# Minibinder mutations against a Flavobacterium DUF1543 domain-containing protein

The target was a DUF1543 domain-containing protein from Flavobacterium.

Target sequence: MNFYFTIIGCTPKNRLIEQHDVFFGMANQFKDLVPFINNFWPECNGVFHIDSWRKVEYIENYKIEVVNKNTFKGEEKIFFINLGGYLPNDMEEYHFKTLLIAKSKSEAIKKVKQTEFYKKFSFKGAASHIDDQYGVDIDEIFEIEDILLPEFKEKYSLQITETETYKEDQLHVGYLSLTKLLNSDF

Starting binder sequence: RDYSRIPAADREDLRQVVARMKAAIEKGEGTPEEEEQFAADFRRLFALLNKHGSTAFLMWLDLLAQ

The two are predicted to dock like this:
Amino acid sequence: MNFYFTIIGCTPKNRLIEQHDVFFGMANQFKDLVPFINNFWPECNGVFHIDSWRKVEYIENYKIEVVNKNTFKGEEKIFFINLGGYLPNDMEEYHFKTLLIAKSKSEAIKKVKQTEFYKKFSFKGAASHIDDQYGVDIDEIFEIEDILLPEFKEKYSLQITETETYKEDQLHVGYLSLTKLLNSDF
Amino acid sequence: RDYSRIPAADREDLRQVVARMKAAIEKGEGTPEEEEQFAADFRRLFALLNKHGSTAFLMWLDLLAQ
Repeated sequence: MNFYFTIIGCTPKNRLIEQHDVFFGMANQFKDLVPFINNFWPECNGVFHIDSWRKVEYIENYKIEVVNKNTFKGEEKIFFINLGGYLPNDMEEYHFKTLLIAKSKSEAIKKVKQTEFYKKFSFKGAASHIDDQYGVDIDEIFEIEDILLPEFKEKYSLQITETETYKEDQLHVGYLSLTKLLNSDF
Repeated sequence: RDYSRIPAADREDLRQVVARMKAAIEKGEGTPEEEEQFAADFRRLFALLNKHGSTAFLMWLDLLAQ
């Protein structure tokens, strides 16, 4: 049983450009998440694609393991963060999505917003409420357990163990159609 | 923290980008050339974050705290 993070894409009916979302789930193989993603994003009518995905085994100096519900007893939690960036003469927004270990949401926010650089950078221009000006800001922050589908949350927990062995997760980046995914052995 | 997972050239690039951006923010206003450099540095920062993930993000936070 593995924990997966994926960025999914779809052009729903009545939208002009491709939309993106993040999805987290547990499965023995990544392709086994397809039915759950369909239920998560029904507006895609089963026609979504993968932009990137990762088997999440390491975050910072922590190892991540899927265990049965009520097995894990630590204070650490996994947070998803979407950083947004904005320039005044650029119509595009810049985003960076990452996972972070913290004991609380407020601790996770402090890790990200700890310096005057972040604060001053955020105030430099006029902006929408969501994407401040010349700034880098937190567009979204979620504790993973709060955004897991009930099918996963009711069966599993994520064990978080500090480790001295530092390993990188393999990132799978690039457009992956459902047809190619379902025919894969990932 | 151990940032050796990031190639040395990209680590140095990140240090220089963050140092220039910090100086520009402290100054407040700049010439058109300085503003263009800031925009390029901003784009490069996000490129490095997306290239190297959480390791680059943690390094960026550490550089900001200096």

None of these binders was made or assayed, and all structures and binding effects are computed predictions.

## The N-terminal loop and the hydrophobic face

The first variant, R5Q+L58N, left predicted binding about the same. Binder R5 had formed a salt bridge with target E168 and rested against Y166; glutamine kept only the contact with E168. N58 lost the leucine's contact with target E60, while binder S54 and T55 gained hydrogen bonds to E168, which may have offset the losses. The starting design remained the incumbent, the best design so far.

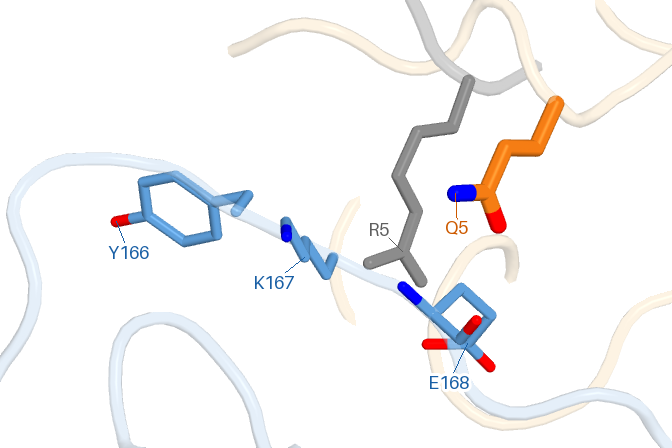
R5Q near target Y166, K167 and E168, with the old side chain in gray, the new one in orange and target residues in blue. Throughout, dashed lines are the polar contacts of just the one model drawn; the text follows the consensus of the predictions, so the two can differ.

With R5W+F57T, the modelled interface deteriorated sharply, and the binder could not be placed reliably. Besides removing the salt bridge at position 5, the pair replaced a ring that had lain against target L83, F96, T98 and V112. Threonine is probably too small and polar to cover that surface, although the tryptophan may also have contributed.

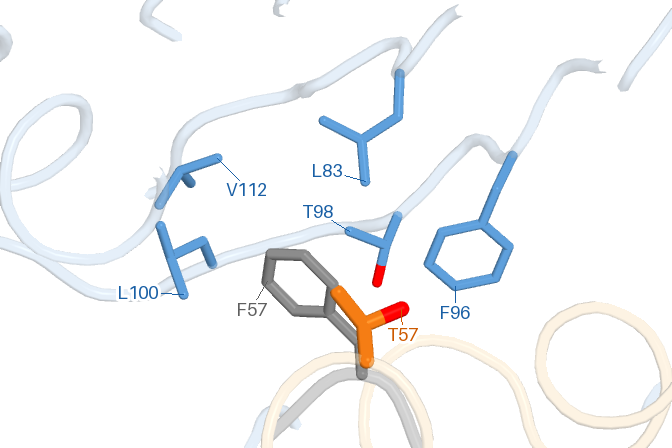
F57T laid onto the earlier design's pose, with target L83, F96, T98, L100 and V112.

F38I made the design less likely to bind, by the model. Binder F38, in helix 2, had contacted target F121, whereas the variant's position was uncertain. A shorter, branched side chain may not replace a flat ring against this aromatic neighbor.

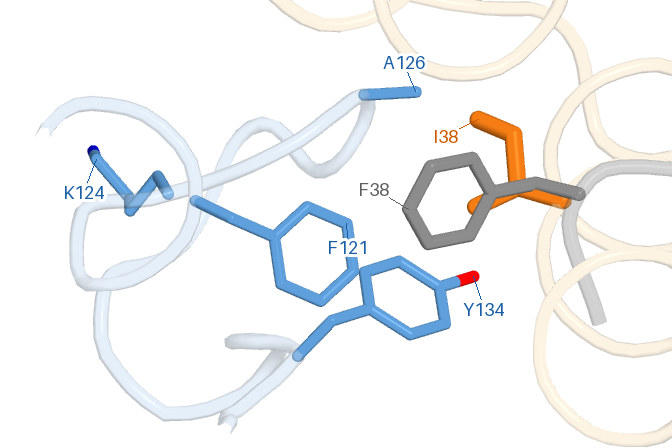
F38I with target F121, K124, A126 and Y134.

K22Y+I25L, both in binder helix 1, had little effect on predicted binding. L25 kept the isoleucine's contacts with target F117 and F121 and extended to K120 and D131, while Y22, like the lysine, only grazed the target. The added contacts brought no evident benefit, and the pair was not kept.

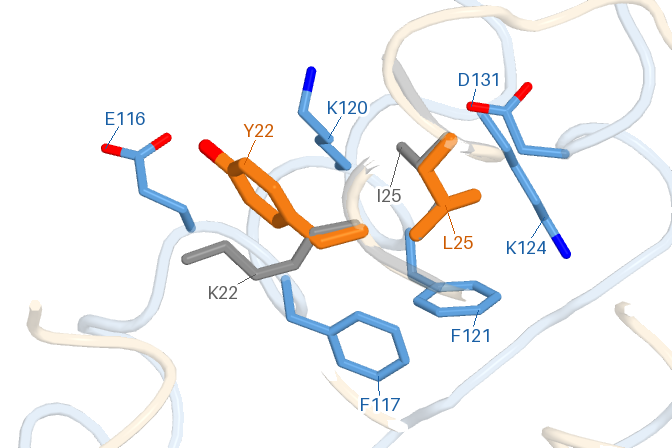
I25L and K22Y with target E116, F117, K120, F121, K124 and D131.

Predicted binding also held level with E26R+F42M. Binder R26 merely brushed target E116. Methionine at position 42 gave up the ring's contacts with target G85, Y86 and Y94, but kept L87 and V136 and added G135. Binder F46 meanwhile reached target L83 and G84, possibly compensating. The incumbent stayed.

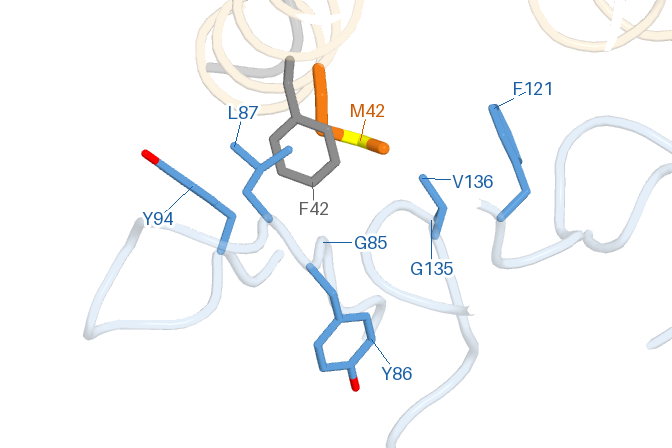
F42M with target G85, Y86, L87, Y94, F121, G135 and V136.

## Helix 3 and the target's strands

S54D+W60L improved the modelled interface and became the incumbent. Binder S54 had made only glancing contact with target F96, T98 and L99; aspartate formed a salt bridge with the target's R54 and a hydrogen bond to T98. The smaller L60 kept the tryptophan's contact with target F117 but not V136.

The binder also shifted, bringing its F46 against target F117 and its T55 into a hydrogen bond with E168, while its M21 and I25 left F117. The new charge pair was a plausible source of the gain, but it could not be separated from the smaller residue at position 60 or the shift.

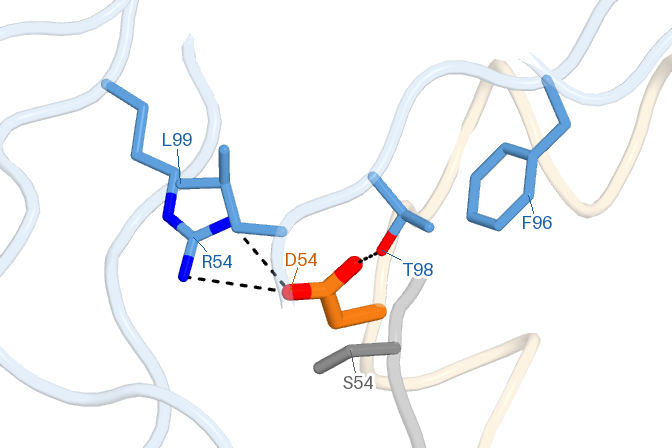
S54D with target R54, F96, T98 and L99.

The D54I+T55Q variant was expected to be a much weaker binder than this incumbent, and the model found no dependable placement for it. Isoleucine could supply neither the salt bridge to target R54 nor the side-chain hydrogen bond to T98. The longer glutamine may also have disturbed the threonine's hydrogen bond to target E168, so the loss could not be assigned to either mutation.

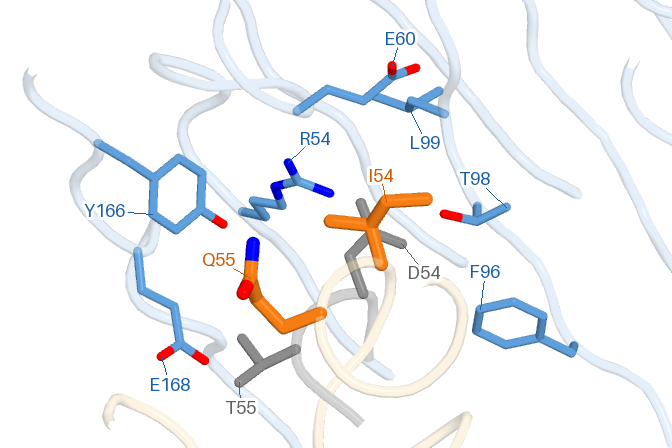
D54I and T55Q with target R54, E60, F96, T98, L99, Y166 and E168.

F46L alone made predicted binding far weaker and left the binding mode unresolved. Binder F46 had sat among target G85, Y94, H95, F96 and F117, linking helix 2 to both the target's strands and its helix. Leucine is also hydrophobic, so the result suggested a need for the ring's size and flat shape.

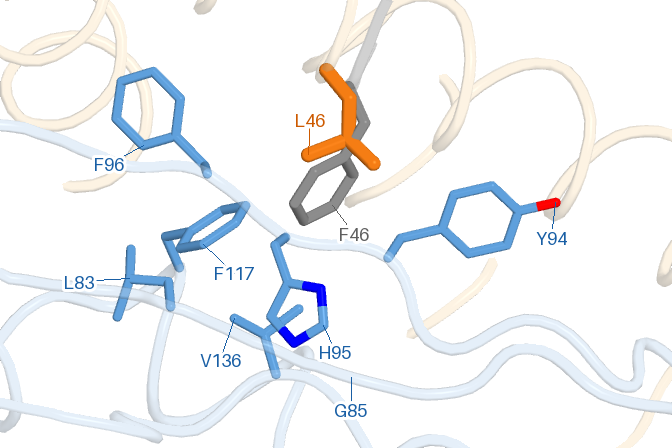
F46L with target L83, G85, Y94, H95, F96, F117 and V136.

Predicted binding was stronger with L58R, which was carried forward. In the incumbent, binder L58 had leaned on target Y166. Arginine kept that contact and added a hydrogen bond to Y166 and a salt bridge with E168. Its long aliphatic stem and positive tip appeared to suit a loop offering an aromatic ring beside an acid.

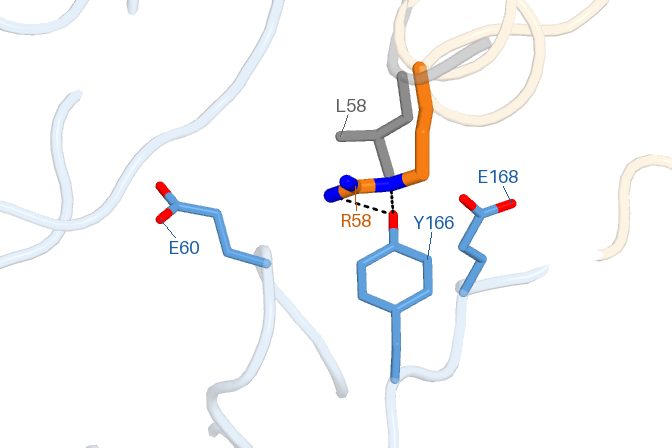
L58R with target E60, Y166 and E168.

## The rim and the aromatic contacts

D2N made no appreciable difference to predicted binding and was not kept. Binder D2, in the N-terminal loop, had no consistent partner, and asparagine only skimmed target E168. The charge at this peripheral position seemed to matter little.

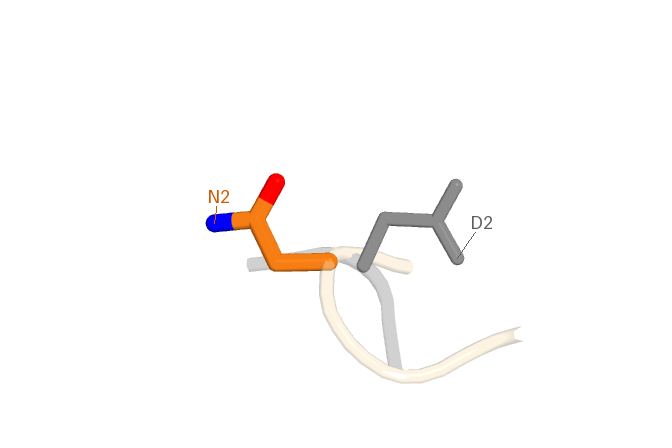
D2N, with no target residue close enough to be drawn.

By the model, R5E+L49W was far less likely to bind, and its docking was ambiguous. In the incumbent, binder R5 had hydrogen-bonded to the backbone of target E168 and D169, and L49 had rested on F96. Glutamate could have been repelled by that acidic loop, tryptophan could have crowded F96, or both.

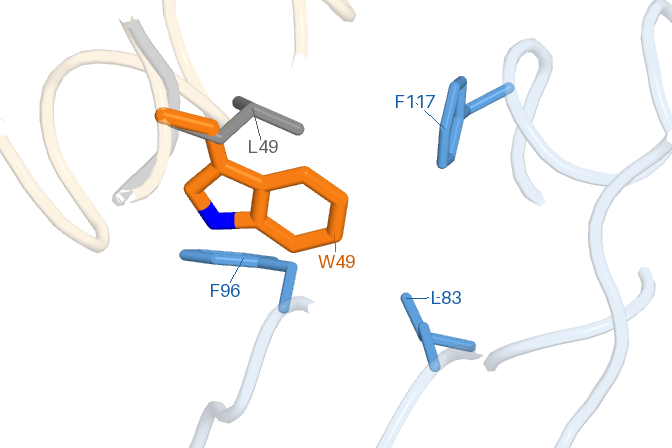
L49W laid onto the earlier design's pose, with target L83, F96 and F117.

The modelled interface deteriorated with M21W+L60V. Both binder positions kept their partners, target F121 for position 21 and F117 for position 60. Elsewhere, binder F42 lost F121 and F46 lost F117, although I25 gained target K120 and L49 gained F117. The altered side-chain volumes may have loosened the fit of the central rings against the target helix.

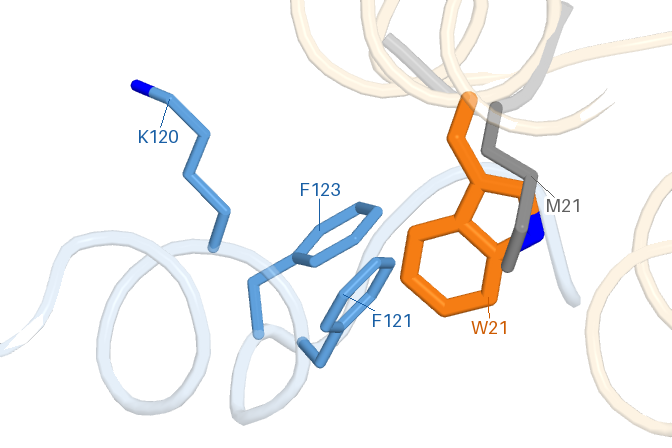
M21W with target K120, F121 and F123.

F38W also weakened predicted binding. Binder F38 by then lay against target Y134, but tryptophan found no stable partner. Binder F42 picked up Y134 while losing target Y86 and F121, and binder L61 lost F117. Together with F38I, this suggested that the site favored phenylalanine's particular shape over either a branched or a larger side chain.

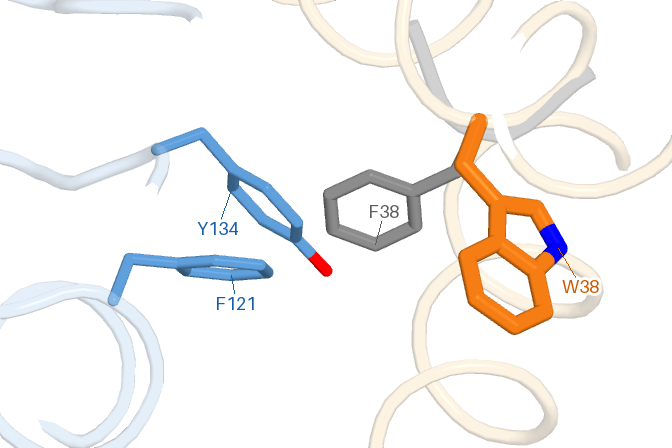
F38W with target F121 and Y134.

F46Y gave a design expected to be a weaker binder. Tyrosine preserved the phenylalanine's contacts and added hydrogen bonds to the backbone of target G84 and G85, but binder F42 lost Y86 and T55 no longer packed against E168. The cost of burying a hydroxyl, or of making room for it, may have outweighed the new bonds. The drop was smaller than with leucine, consistent with the ring being important.

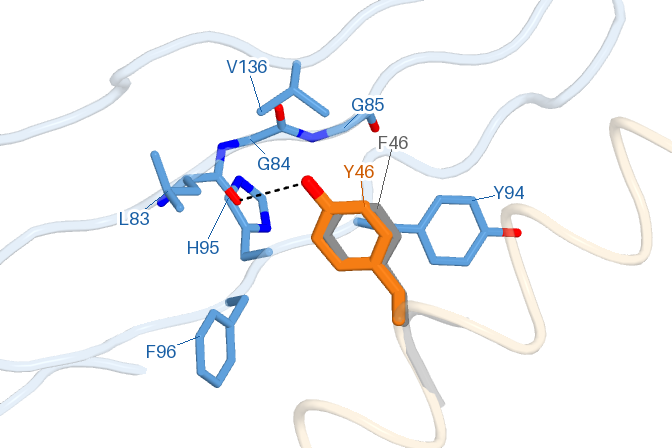
F46Y with target L83, G84, G85, Y94, H95, F96 and V136.

Predicted binding was much weaker for R5N+F42M. Binder N5 lost the arginine's hydrogen bonds to the backbone of target E168 and D169, and M42 kept L87 and F121 but lost G85 and Y86. Binder R43 also lost its hydrogen bond to target Y94, and F46 left F117. F42M and a different amide at position 5 had each been tolerated in earlier pairs, so the harm may have depended on this combination or on the incumbent's shifted pose.

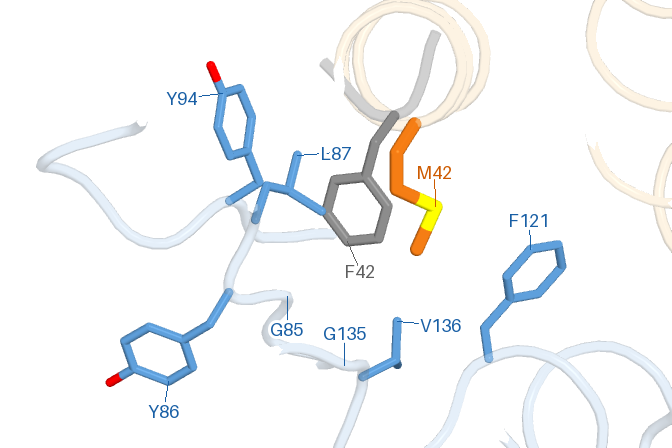
F42M with target G85, Y86, L87, Y94, F121, G135 and V136.

## Helix 3 and its surroundings

R58I caused a large deterioration in the modelled interface. Isoleucine still touched target Y166 but lost the hydrogen bond to it and the salt bridge with E168. As with L58R, the comparison suggested that the charged tip added what hydrophobic contact alone could not. Isoleucine's branching near the backbone may also have suited the helix less well than leucine had.

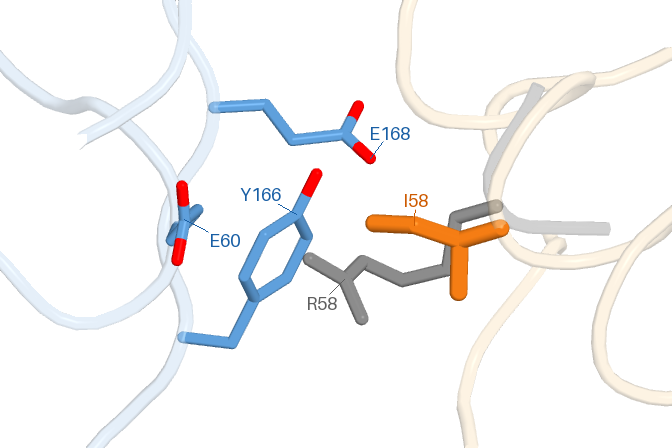
R58I with target E60, Y166 and E168.

V18T+M59L was expected to be a stronger binder and replaced the incumbent. Neither position, in binder helices 1 and 3 respectively, made lasting contact with the target before or after mutation. Binder R1 gained contact with target Y166, and I25 with K120. An indirect effect on the binder's helices was possible, but the contacts did not explain the gain.

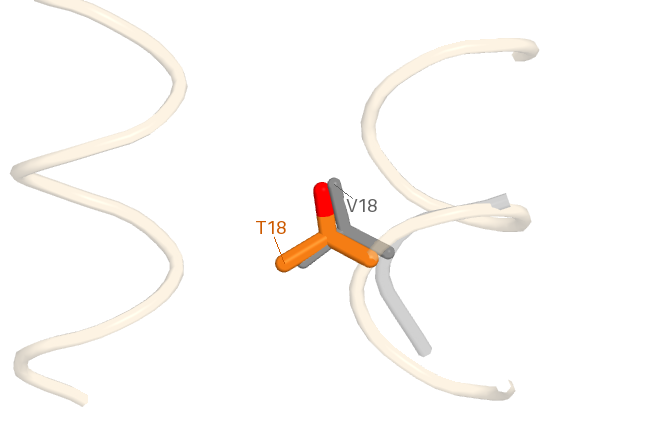
V18T, with no target residue close enough to be drawn.

## What the target wants from a binder

The best design carried V18T+S54D+L58R+M59L+W60L. Its predicted binding was far stronger than that of the starting design, and its interface was modelled with confidence.

Final binder sequence: RDYSRIPAADREDLRQVTARMKAAIEKGEGTPEEEEQFAADFRRLFALLNKHGDTAFRLLLDLLAQ

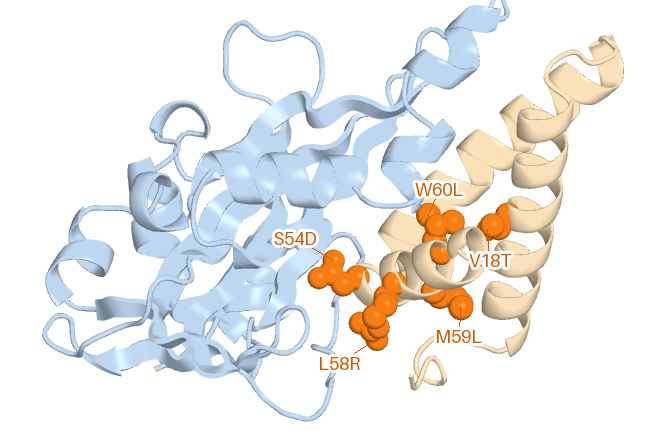
The final complex, with the target in pale blue, the binder in pale orange and the side chains that differ from the start as orange spheres.

The predictions favored a hydrophobic center built around binder F46, set among target G85, Y94, H95, F96, F117 and V136. Phenylalanine was preferred both there and at binder position 38, beside target Y134. Binder F42 covered target G85, Y86 and L87, while L49 and F57 covered F96, though these were mutated only in pairs. Binder F57, L60, L61 and L64 met target F117, and M21 and I25 met F121.

Around that center, the predictions favored complementary charges. Arginine at binder position 58, opposite target E168, had the most direct support. Aspartate at position 54, opposite target R54 and T98, was supported only by paired mutations. Binder R5 and T55 also hydrogen-bonded to E168. Binder R43, paired with target D90 and Y94, and N50, bonded to the H95 backbone, persisted from the start but were never mutated.

The predictions argued against shrinking or hydroxylating binder F46, replacing F38 with isoleucine or tryptophan, and exchanging R58 for a purely hydrophobic residue. With less certainty, they disfavored losing the acid at position 54 or the ring at 57, placing an acid at 5, and putting tryptophan at 5, 21 or 49. Added contacts did not reliably strengthen predicted binding, particularly when existing ones around the central rings were lost.